Student: The target is a nuclear transport factor 2 family protein from the Terrabacteria group.

Target sequence: MAEVMTQDLTATVDAYFAMWNEEDTTKRAQHIEEAWADNGRYVDPARDAEGHAALNDTVSAARPHFPGHTVRRTSAIDSHHDQLRFAWQVVGPDGSVPVAGIDVGVLAPDGRLQRITGFFGELAQEGAA

Starting minibinder sequence: SEEARRRRERRRQIKLRLSRALRDFFTPIHKFLDEQIRRLERELAADGDPNSPRSQELRRKIKALKKIKDFLGMAYIDLLAAINAAFKELLQ

Co-folded model of the target and the binder:
């Protein structure tokens, strides 16, 4: 059991954002180790990655499309039990926000991320045509 | 004015419908590629010789499919970003 050390939720989510914001793949691996369970899985409409190597590769593939951009959390971390959610933005050097959304996640027993599922944009109104 | 507010809301709803349509177009393609990659990965794991011509062929195919998947995922994101940029002037 991983009860010997329980990682703080804010520290885990901060490491998760550091993963997206780190250009150096070796330093990024350290952020991934801090943020993610060994078999952690990230899924959004564009990608599905499981395990630390795949997570690192996913970030490497994404970052060149958003040069100079930063991914930042734009809400408090909402959580209950082993579940969490928060909002985020990709912010350009000129302050533009080309993509925004929410993540929903599940924590592993040691407090690292077991799953993050991302959704882009706002929810549509029911019945909106 | 009330009319200006209604116009902004209509444009916001059009943006959301466009964004959803884009996601719905790419999602089944991404899912299909994931299924093919997972199938080939299982075949590779079942092959007893990692240096066999079959294992080498499987690795090459998996790599090619992953490249297509990465390309399509980023194409979706780039198009979504373009939609957001075009509507920024109308919704800010």
């Amino acid at each position: 059991m991983a009860e010997v050390m329980t990682q703080d939720l804010t520290a885990t989510v901060d490491a998760y954002f550091a993963m997206w914001n780190e250009e150096d793949t070796t330093k990024r691996a350290q952020h991934i180790e801090e943020a993610w369970a060994d078999n952690g899985r990230y899924v959004d409409p564009a990608r599905d990655a499981e395990g630390h190597a795949a997570l690192n590769d996913t970030v490497s593939a994404a970052r060149p499309h958003f040069p100079g951009h930063t991914v930042r959390r734009t809400s408090a971390i909402d959580s209950h039990h082993d579940q969490l959610r928060f909002a985020w933005q990709v912010v350009g050097p000129d302050g533009s926000v080309p993509v925004a959304g929410i993540d929903v996640g599940v924590l592993a027993p040691d407090g690292r991320l077991q799953r993050i599922t991302g959704f882009f944009g706002e929810l549509a109104q029911e019945g909106a045509a | 004015s009330e009319e200006a507010r209604r116009r902004r809301e209509r444009r916001r709803q059009i943006k959301l419908r466009l964004s959803r349509a884009l996601r719905d177009f790419f999602t089944p393609i991404h899912k299909f590629l994931d299924e093919q990659i997972r199938r080939l990965e299982r075949e590779l794991a079942a092959d007893g010789d990692p240096n066999s011509p079959r294992s080498q062929e499987l690795r090459r195919k998996i790599k090619a499919l992953k490249k297509i998947k990465d390309f399509l995922g980023m194409a979706y994101i780039d198009l979504l970003a373009a939609i957001n940029a075009a509507f920024k002037e109308l919704l800010q």

Tutor: All structures and binding effects here are computed predictions, not experimental measurements.

Student: How would you categorise the binder mutant with R17P and K66R: affinity-enhancing, affinity-reducing or affinity-neutral?

Tutor: Affinity-reducing, by prediction, so the starting design stays. Binder R17, in the first helix, originally rests against target A128, while binder K66, in the second, has no lasting contact with the target. The mutant cannot be placed reliably, so its contacts are unknown. Proline lacks the backbone NH that a helix uses for hydrogen bonding, which makes it a plausible cause, but the mutations come together.

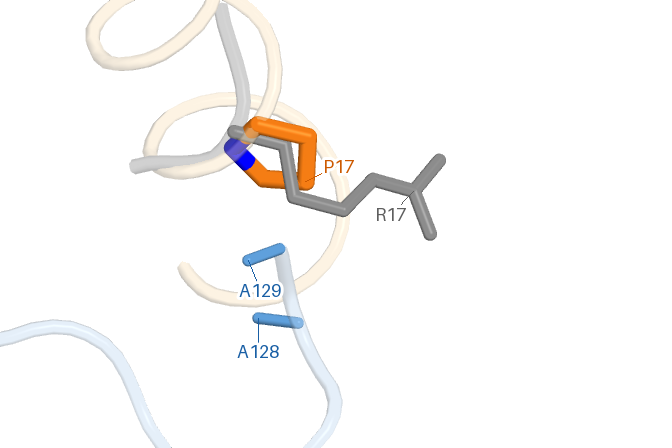
Binder R17P near target A128 and A129, with the old side chain in gray, the new one in orange and the target's residues in blue. Each close-up shows one of several predicted models, with close polar atoms joined by dashes; the text follows the consensus of the predictions, so the two can differ.

Student: Is R17P together with L80Y bad news for binding?

Tutor: Yes, predicted binding suffers, and neither mutation is kept. Binder L80, in the second helix, lies against target F120 in the starting design. Tyrosine is bulkier and adds a polar hydroxyl, so it may fit poorly there. However, the proline is present again and the mutant's bound arrangement is uncertain, so L80Y cannot be judged separately.

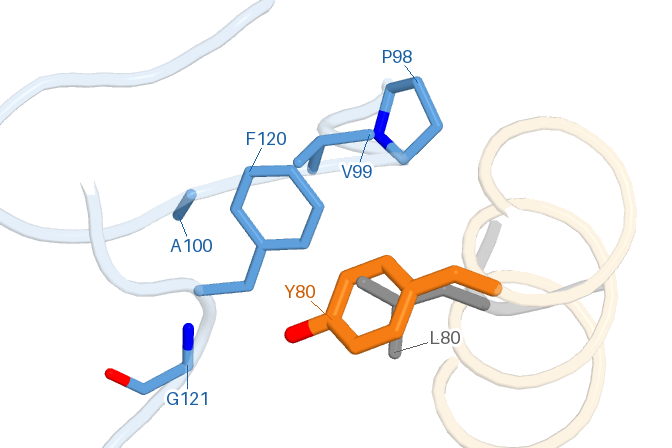
Binder L80Y with target P98, V99, A100, F120 and G121.

Student: Does combining L16I and M74G make the binder stick better to the target?

Tutor: Yes, it improves predicted binding, and this becomes the best design so far. In the first helix, binder L16 touches target E122, whereas I16 also reaches L123 and A124 along the same loop. In the second, binder M74 sits against target A62 and H65, while G74 only grazes H65. Isoleucine's shape may suit the loop, or removing methionine may let the helix settle more comfortably. Either mutation, or both, could be responsible.

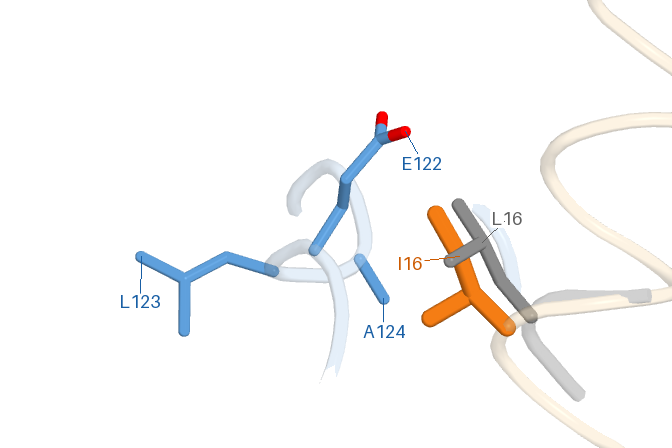
Binder L16I beside target E122, L123 and A124.

Student: With those carried forward, does the E9N mutant hold on to the target more tightly?

Tutor: Seemingly not; its predicted grip stays similar, so E9 remains. At this first-helix position, both glutamate and asparagine hydrogen-bond to target Q125. That suggests the contact needs neither the negative charge nor the longer side chain.

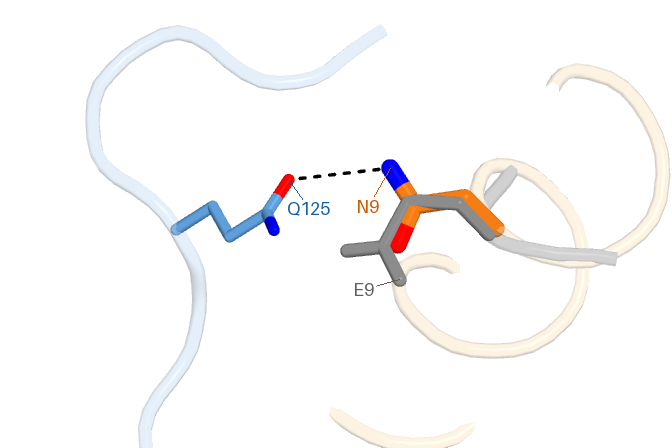
Binder E9N beside target Q125.

Student: Is R12Q affinity-enhancing, affinity-reducing or affinity-neutral?

Tutor: Affinity-neutral in the predictions, and it is not adopted. Binder R12, in the first helix, forms a salt bridge with target E122, and Q12 replaces it with a hydrogen bond. A neutral polar partner appears to serve that glutamate about as well as a positive one.

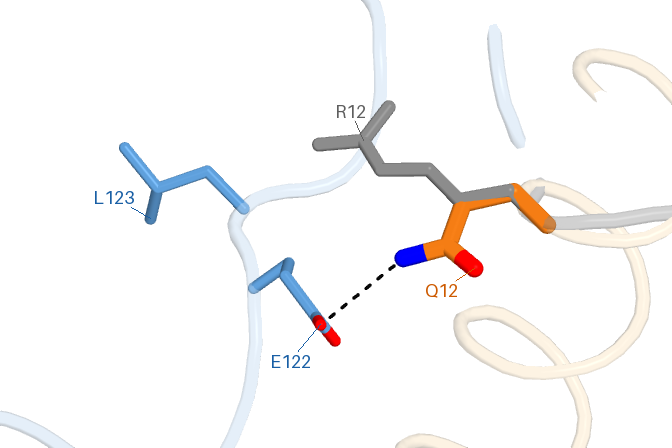
Binder R12Q with target E122 and L123.

Student: Is N84K bad news for binding?

Tutor: Yes, binding is expected to suffer, so N84 stays. This second-helix asparagine hydrogen-bonds to the backbone of target P98. The lysine mutant has no dependable bound structure, so any explanation is tentative. A short amide may meet that backbone at a distance that a long, flexible, charged side chain struggles to match.

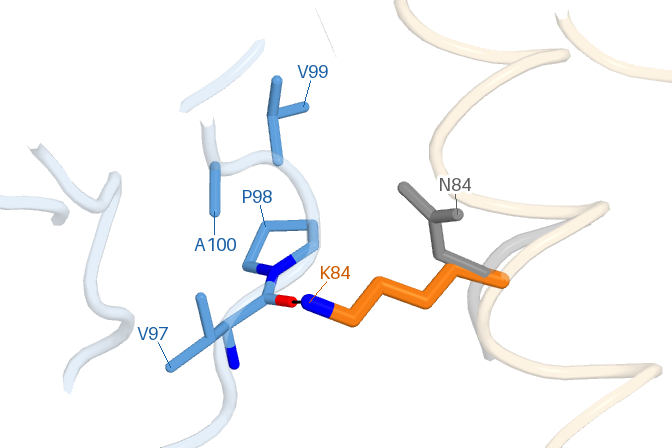
Binder N84K near target V97, P98, V99 and A100.

Student: Does Y76V make the binder stick better?

Tutor: No, it makes predicted binding much worse, and it is dropped. Binder Y76, in the second helix, lies against target P45, A46 and F120, a largely nonpolar patch. Where the mutant would sit is unclear. Valine is probably too small to cover the surface that the aromatic ring spans, and it is also a rather poor helix former.

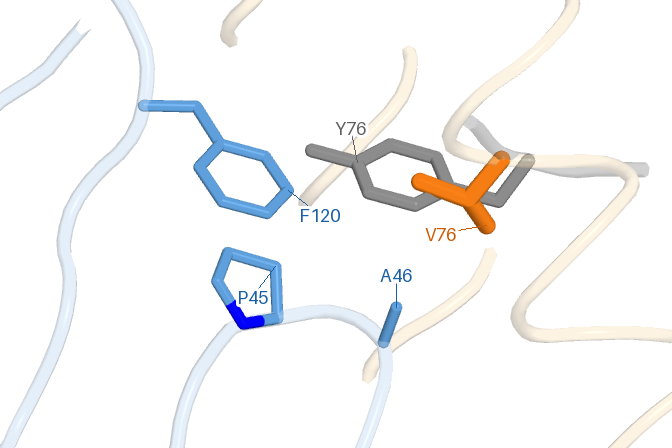
Binder Y76V with target P45, A46 and F120.

Student: Does the S55A mutant hold on more tightly?

Tutor: Seemingly not; its modelled grip is much the same, and S55 is retained. Neither serine nor alanine at this second-helix position makes a steady contact with the target, which fits the lack of an effect.

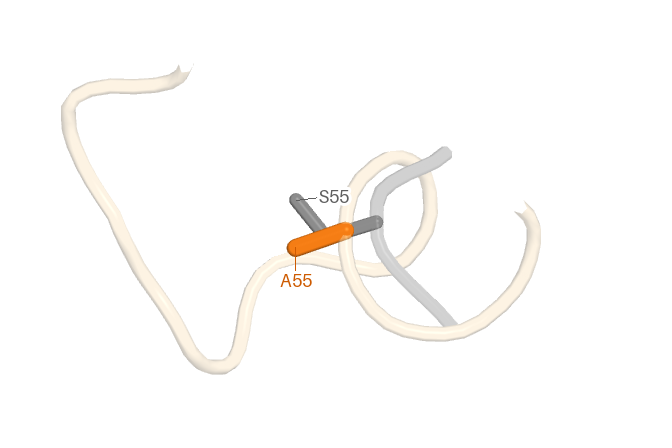
Binder S55A, with no target residue close enough to be drawn.

Student: Which category does K69A fall into: enhancing, reducing or neutral?

Tutor: Affinity-enhancing, as computed, so K69A joins L16I and M74G in the best design so far. Binder K69, in the second helix, hydrogen-bonds to the backbone of target D48, and alanine gives that up without a replacement. Elsewhere, binder H30 shifts its hydrogen bond from the backbone of target P45 to that of A46 and comes to rest against R47. Binder R17 also regains contact with target A128. Removing the lysine may let the binder seat itself better, and alanine's preference for helices could help.

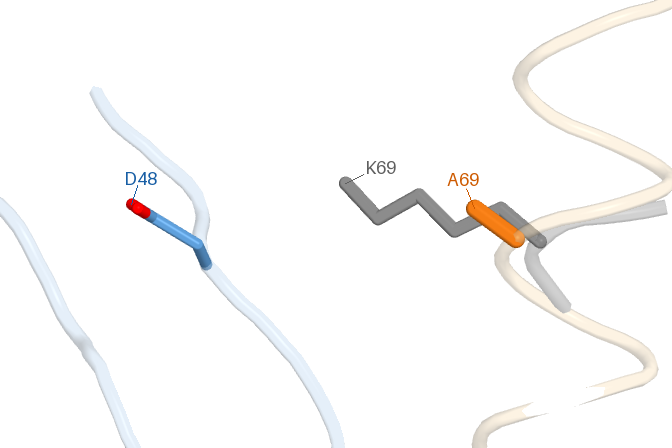
Binder K69A near target D48.

Student: Does R23W spell trouble for binding?

Tutor: Yes, predicted binding suffers badly, so R23 stays. This first-helix arginine leans on target P45. Tryptophan keeps that contact and adds target F119, so the contacts alone do not explain the loss. The rigid ring may be awkward to accommodate, or the positive charge may matter.

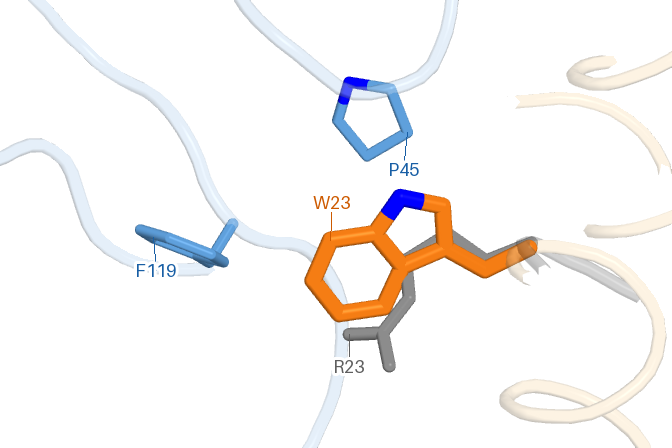
Binder R23W with target P45 and F119.

Student: Does H30G help the binder stick to the target?

Tutor: No, predicted binding stays roughly where it is, and the mutation is set aside. Binder H30, in the first helix, hydrogen-bonds to the backbone of target A46 and nestles against A46 and R47. Glycine loses all of this, so the contacts would suggest a penalty. They may be worth little overall, perhaps because a polar group must give up water to make them.

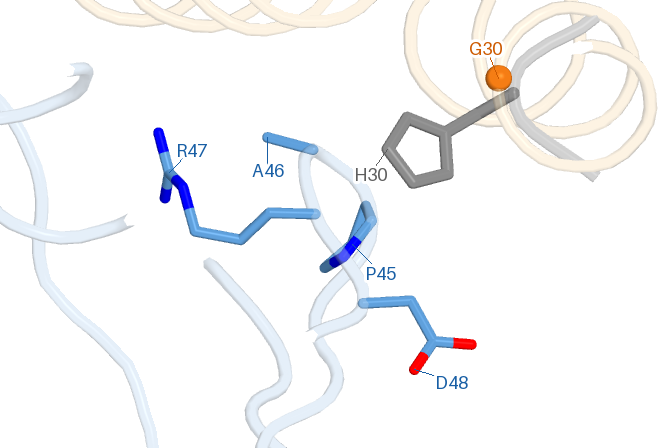
Binder H30G beside target P45, A46, R47 and D48.

Student: Does the Y76F mutant grip the target more tightly?

Tutor: Seemingly not; its predicted grip loosens, and binder Y76 is kept. Phenylalanine touches the same target residues, P45, A46 and F120, and lacks only the hydroxyl. No hydrogen bond is evident for that group, so its contribution is unexplained. Given the larger loss with valine, the ring probably does part of the job and the complete tyrosine does it better.

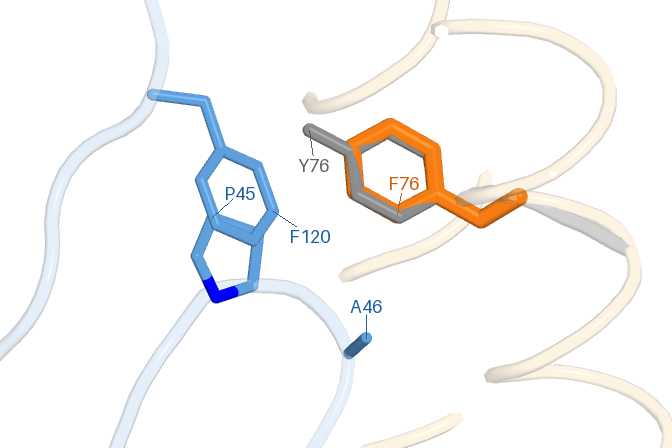
Binder Y76F with target P45, A46 and F120.

Student: How would you categorise the effect of D78N on affinity?

Tutor: Affinity-reducing, according to the predictions, so D78 stays. This second-helix aspartate hydrogen-bonds to target H65 and sits snugly against it, whereas asparagine only brushes it. The side chains are nearly the same size, which suggests that the negatively charged carboxylate is the better partner for this histidine.

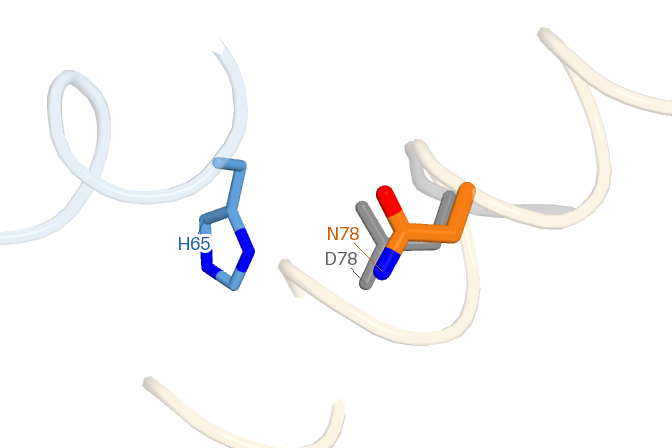
Binder D78N beside target H65.

Student: Is D70E bad news for binding?

Tutor: No, the prediction is neutral, and D70 remains. In the binder's second helix, both aspartate and glutamate rest against target A61. Binder H30 loses its contact with target R47 at no apparent cost. With the charge preserved, position 70 seems to have room for a slightly longer side chain.

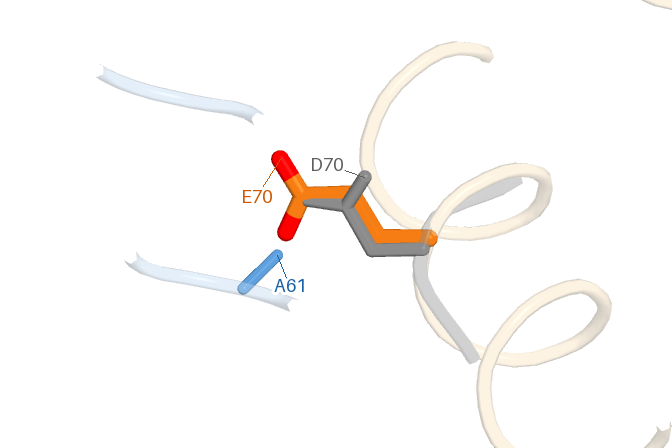
Binder D70E beside target A61.

Student: Does I16N make the binder stick better?

Tutor: No, it makes computed binding worse, so I16 is kept. Binder I16 lies against target E122 and A124 in the best design so far, but asparagine scarcely reaches E122. Binder Q13, R17 and H30 also lose their packing against target Q125, A128 and R47, respectively. A nonpolar side chain at position 16 may help hold the first helix against the target's C-terminal loop.

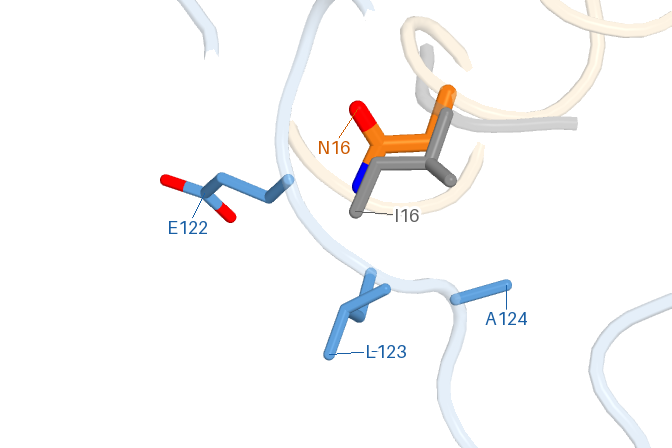
Binder I16N with target E122, L123 and A124.

Student: Does the D34S mutant hold on to the target more tightly?

Tutor: Seemingly yes, by prediction, and D34S is added to the best design so far. Binder D34, in the first helix, puts a negative charge close to the equally negative target D48. Serine is small and neutral and makes only glancing contact with D48. Relief of charge repulsion is the likely benefit, even though binder Q13 and R17 no longer rest against target Q125 and A128.

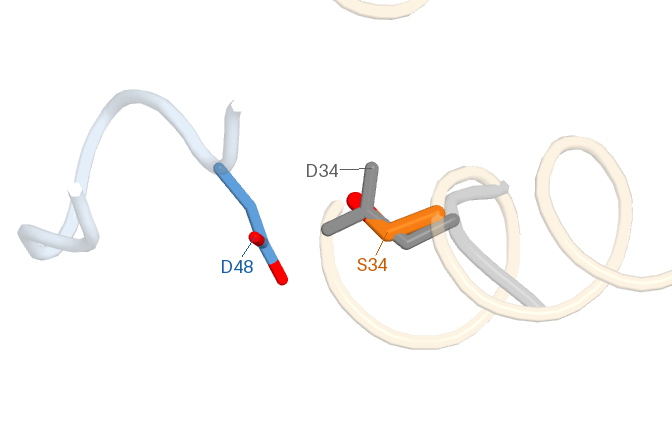
Binder D34S near target D48.

Student: Is R17P with A81V affinity-enhancing, affinity-reducing or affinity-neutral?

Tutor: Affinity-reducing, as modelled, and neither is carried forward. In the best design so far, binder R17 touches target A129 and hydrogen-bonds to its backbone, and proline loses both interactions. In the second helix, binder A81 only skims target P98 and V99, while valine settles against F66 and P98. Lost arginine contacts or a distorted helix could outweigh that packing, though this pair alone cannot separate the effects.

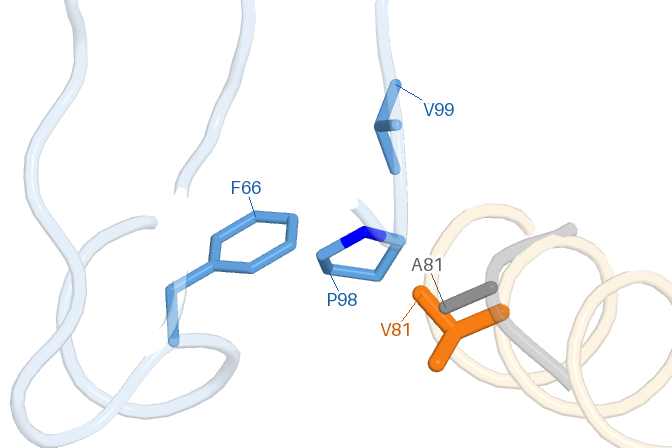
Binder A81V with target F66, P98 and V99.

Student: Is I29E with A81V bad news for binding?

Tutor: No, it's neutral news for predicted binding, so the best design so far is unchanged. Binder position 29, in the first helix, has no steady target contact with either side chain, and V81 again meets target F66 and P98. Binder Q13 and I16 gain contact with target Q125 and L123, while binder D78 loses its packing against target H65. Valine seems tolerated in this pairing, which points toward proline as the problem in the previous mutant, although neither appears alone.

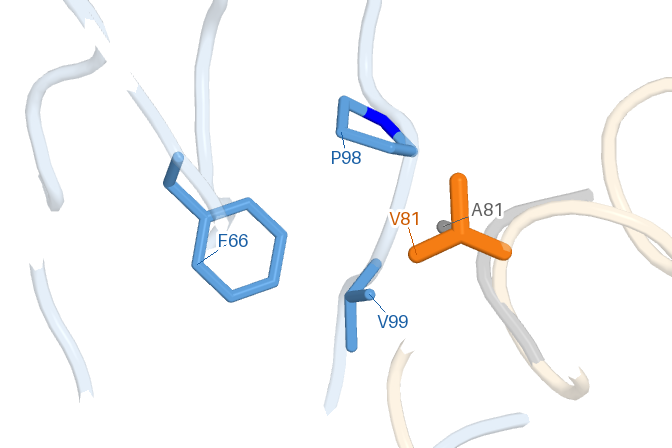
Binder A81V beside target F66, P98 and V99.

Student: Which design comes out best overall?

Tutor: The one carrying L16I, D34S, K69A and M74G. It is predicted to bind far better than the starting design, and its interface is modelled with confidence.

Final sequence: SEEARRRRERRRQIKIRLSRALRDFFTPIHKFLSEQIRRLERELAADGDPNSPRSQELRRKIKALKKIADFLGGAYIDLLAAINAAFKELLQ

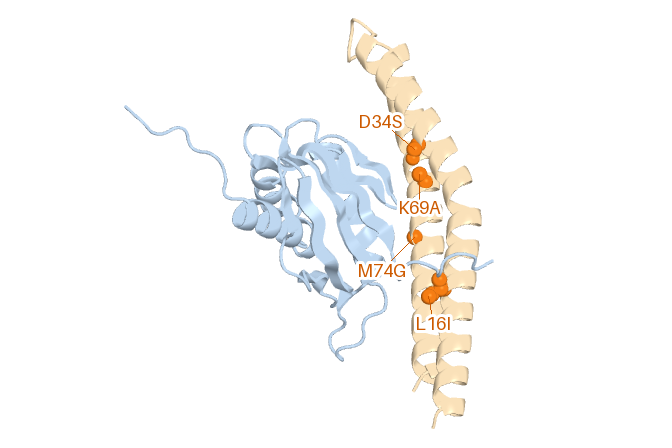
The whole final complex, with the target in pale blue, the binder in pale orange and the side chains that differ from the start as orange spheres.

Student: What does this target want from a binder?

Tutor: The predictions favor a largely nonpolar face on the second helix, where binder Y76, I77 and L80 together cover target P45, A46, F66 and F120. Tyrosine is preferred at 76, while the case for I77 and L80 rests mainly on their contacts. Beside that face, they favor short polar partners: binder D78 for target H65, and binder N84 for the backbone of target P98.

On the first helix, they favor a nonpolar residue such as isoleucine at 16 against target E122 and A124, arginine over tryptophan at 23 beside target P45, and neutral serine at 34 near target D48. That aspartate also forms a salt bridge with binder R38, although R38 lies near the positive target R41. Elsewhere on the binder, alanine is favored at 69, and glycine at 74 is supported only alongside L16I. Positions 9, 12, 30, 55 and 70 tolerate the mutations tried.

The predictions argue against a negative charge at binder position 34, shrinking Y76, replacing I16 or D78 with asparagine, lysine at 84 and, probably, proline at 17. They also caution against judging by contacts alone: R23W adds a contact and is predicted to bind much more weakly, while K69A gives up its own hydrogen bond and is predicted to bind more tightly.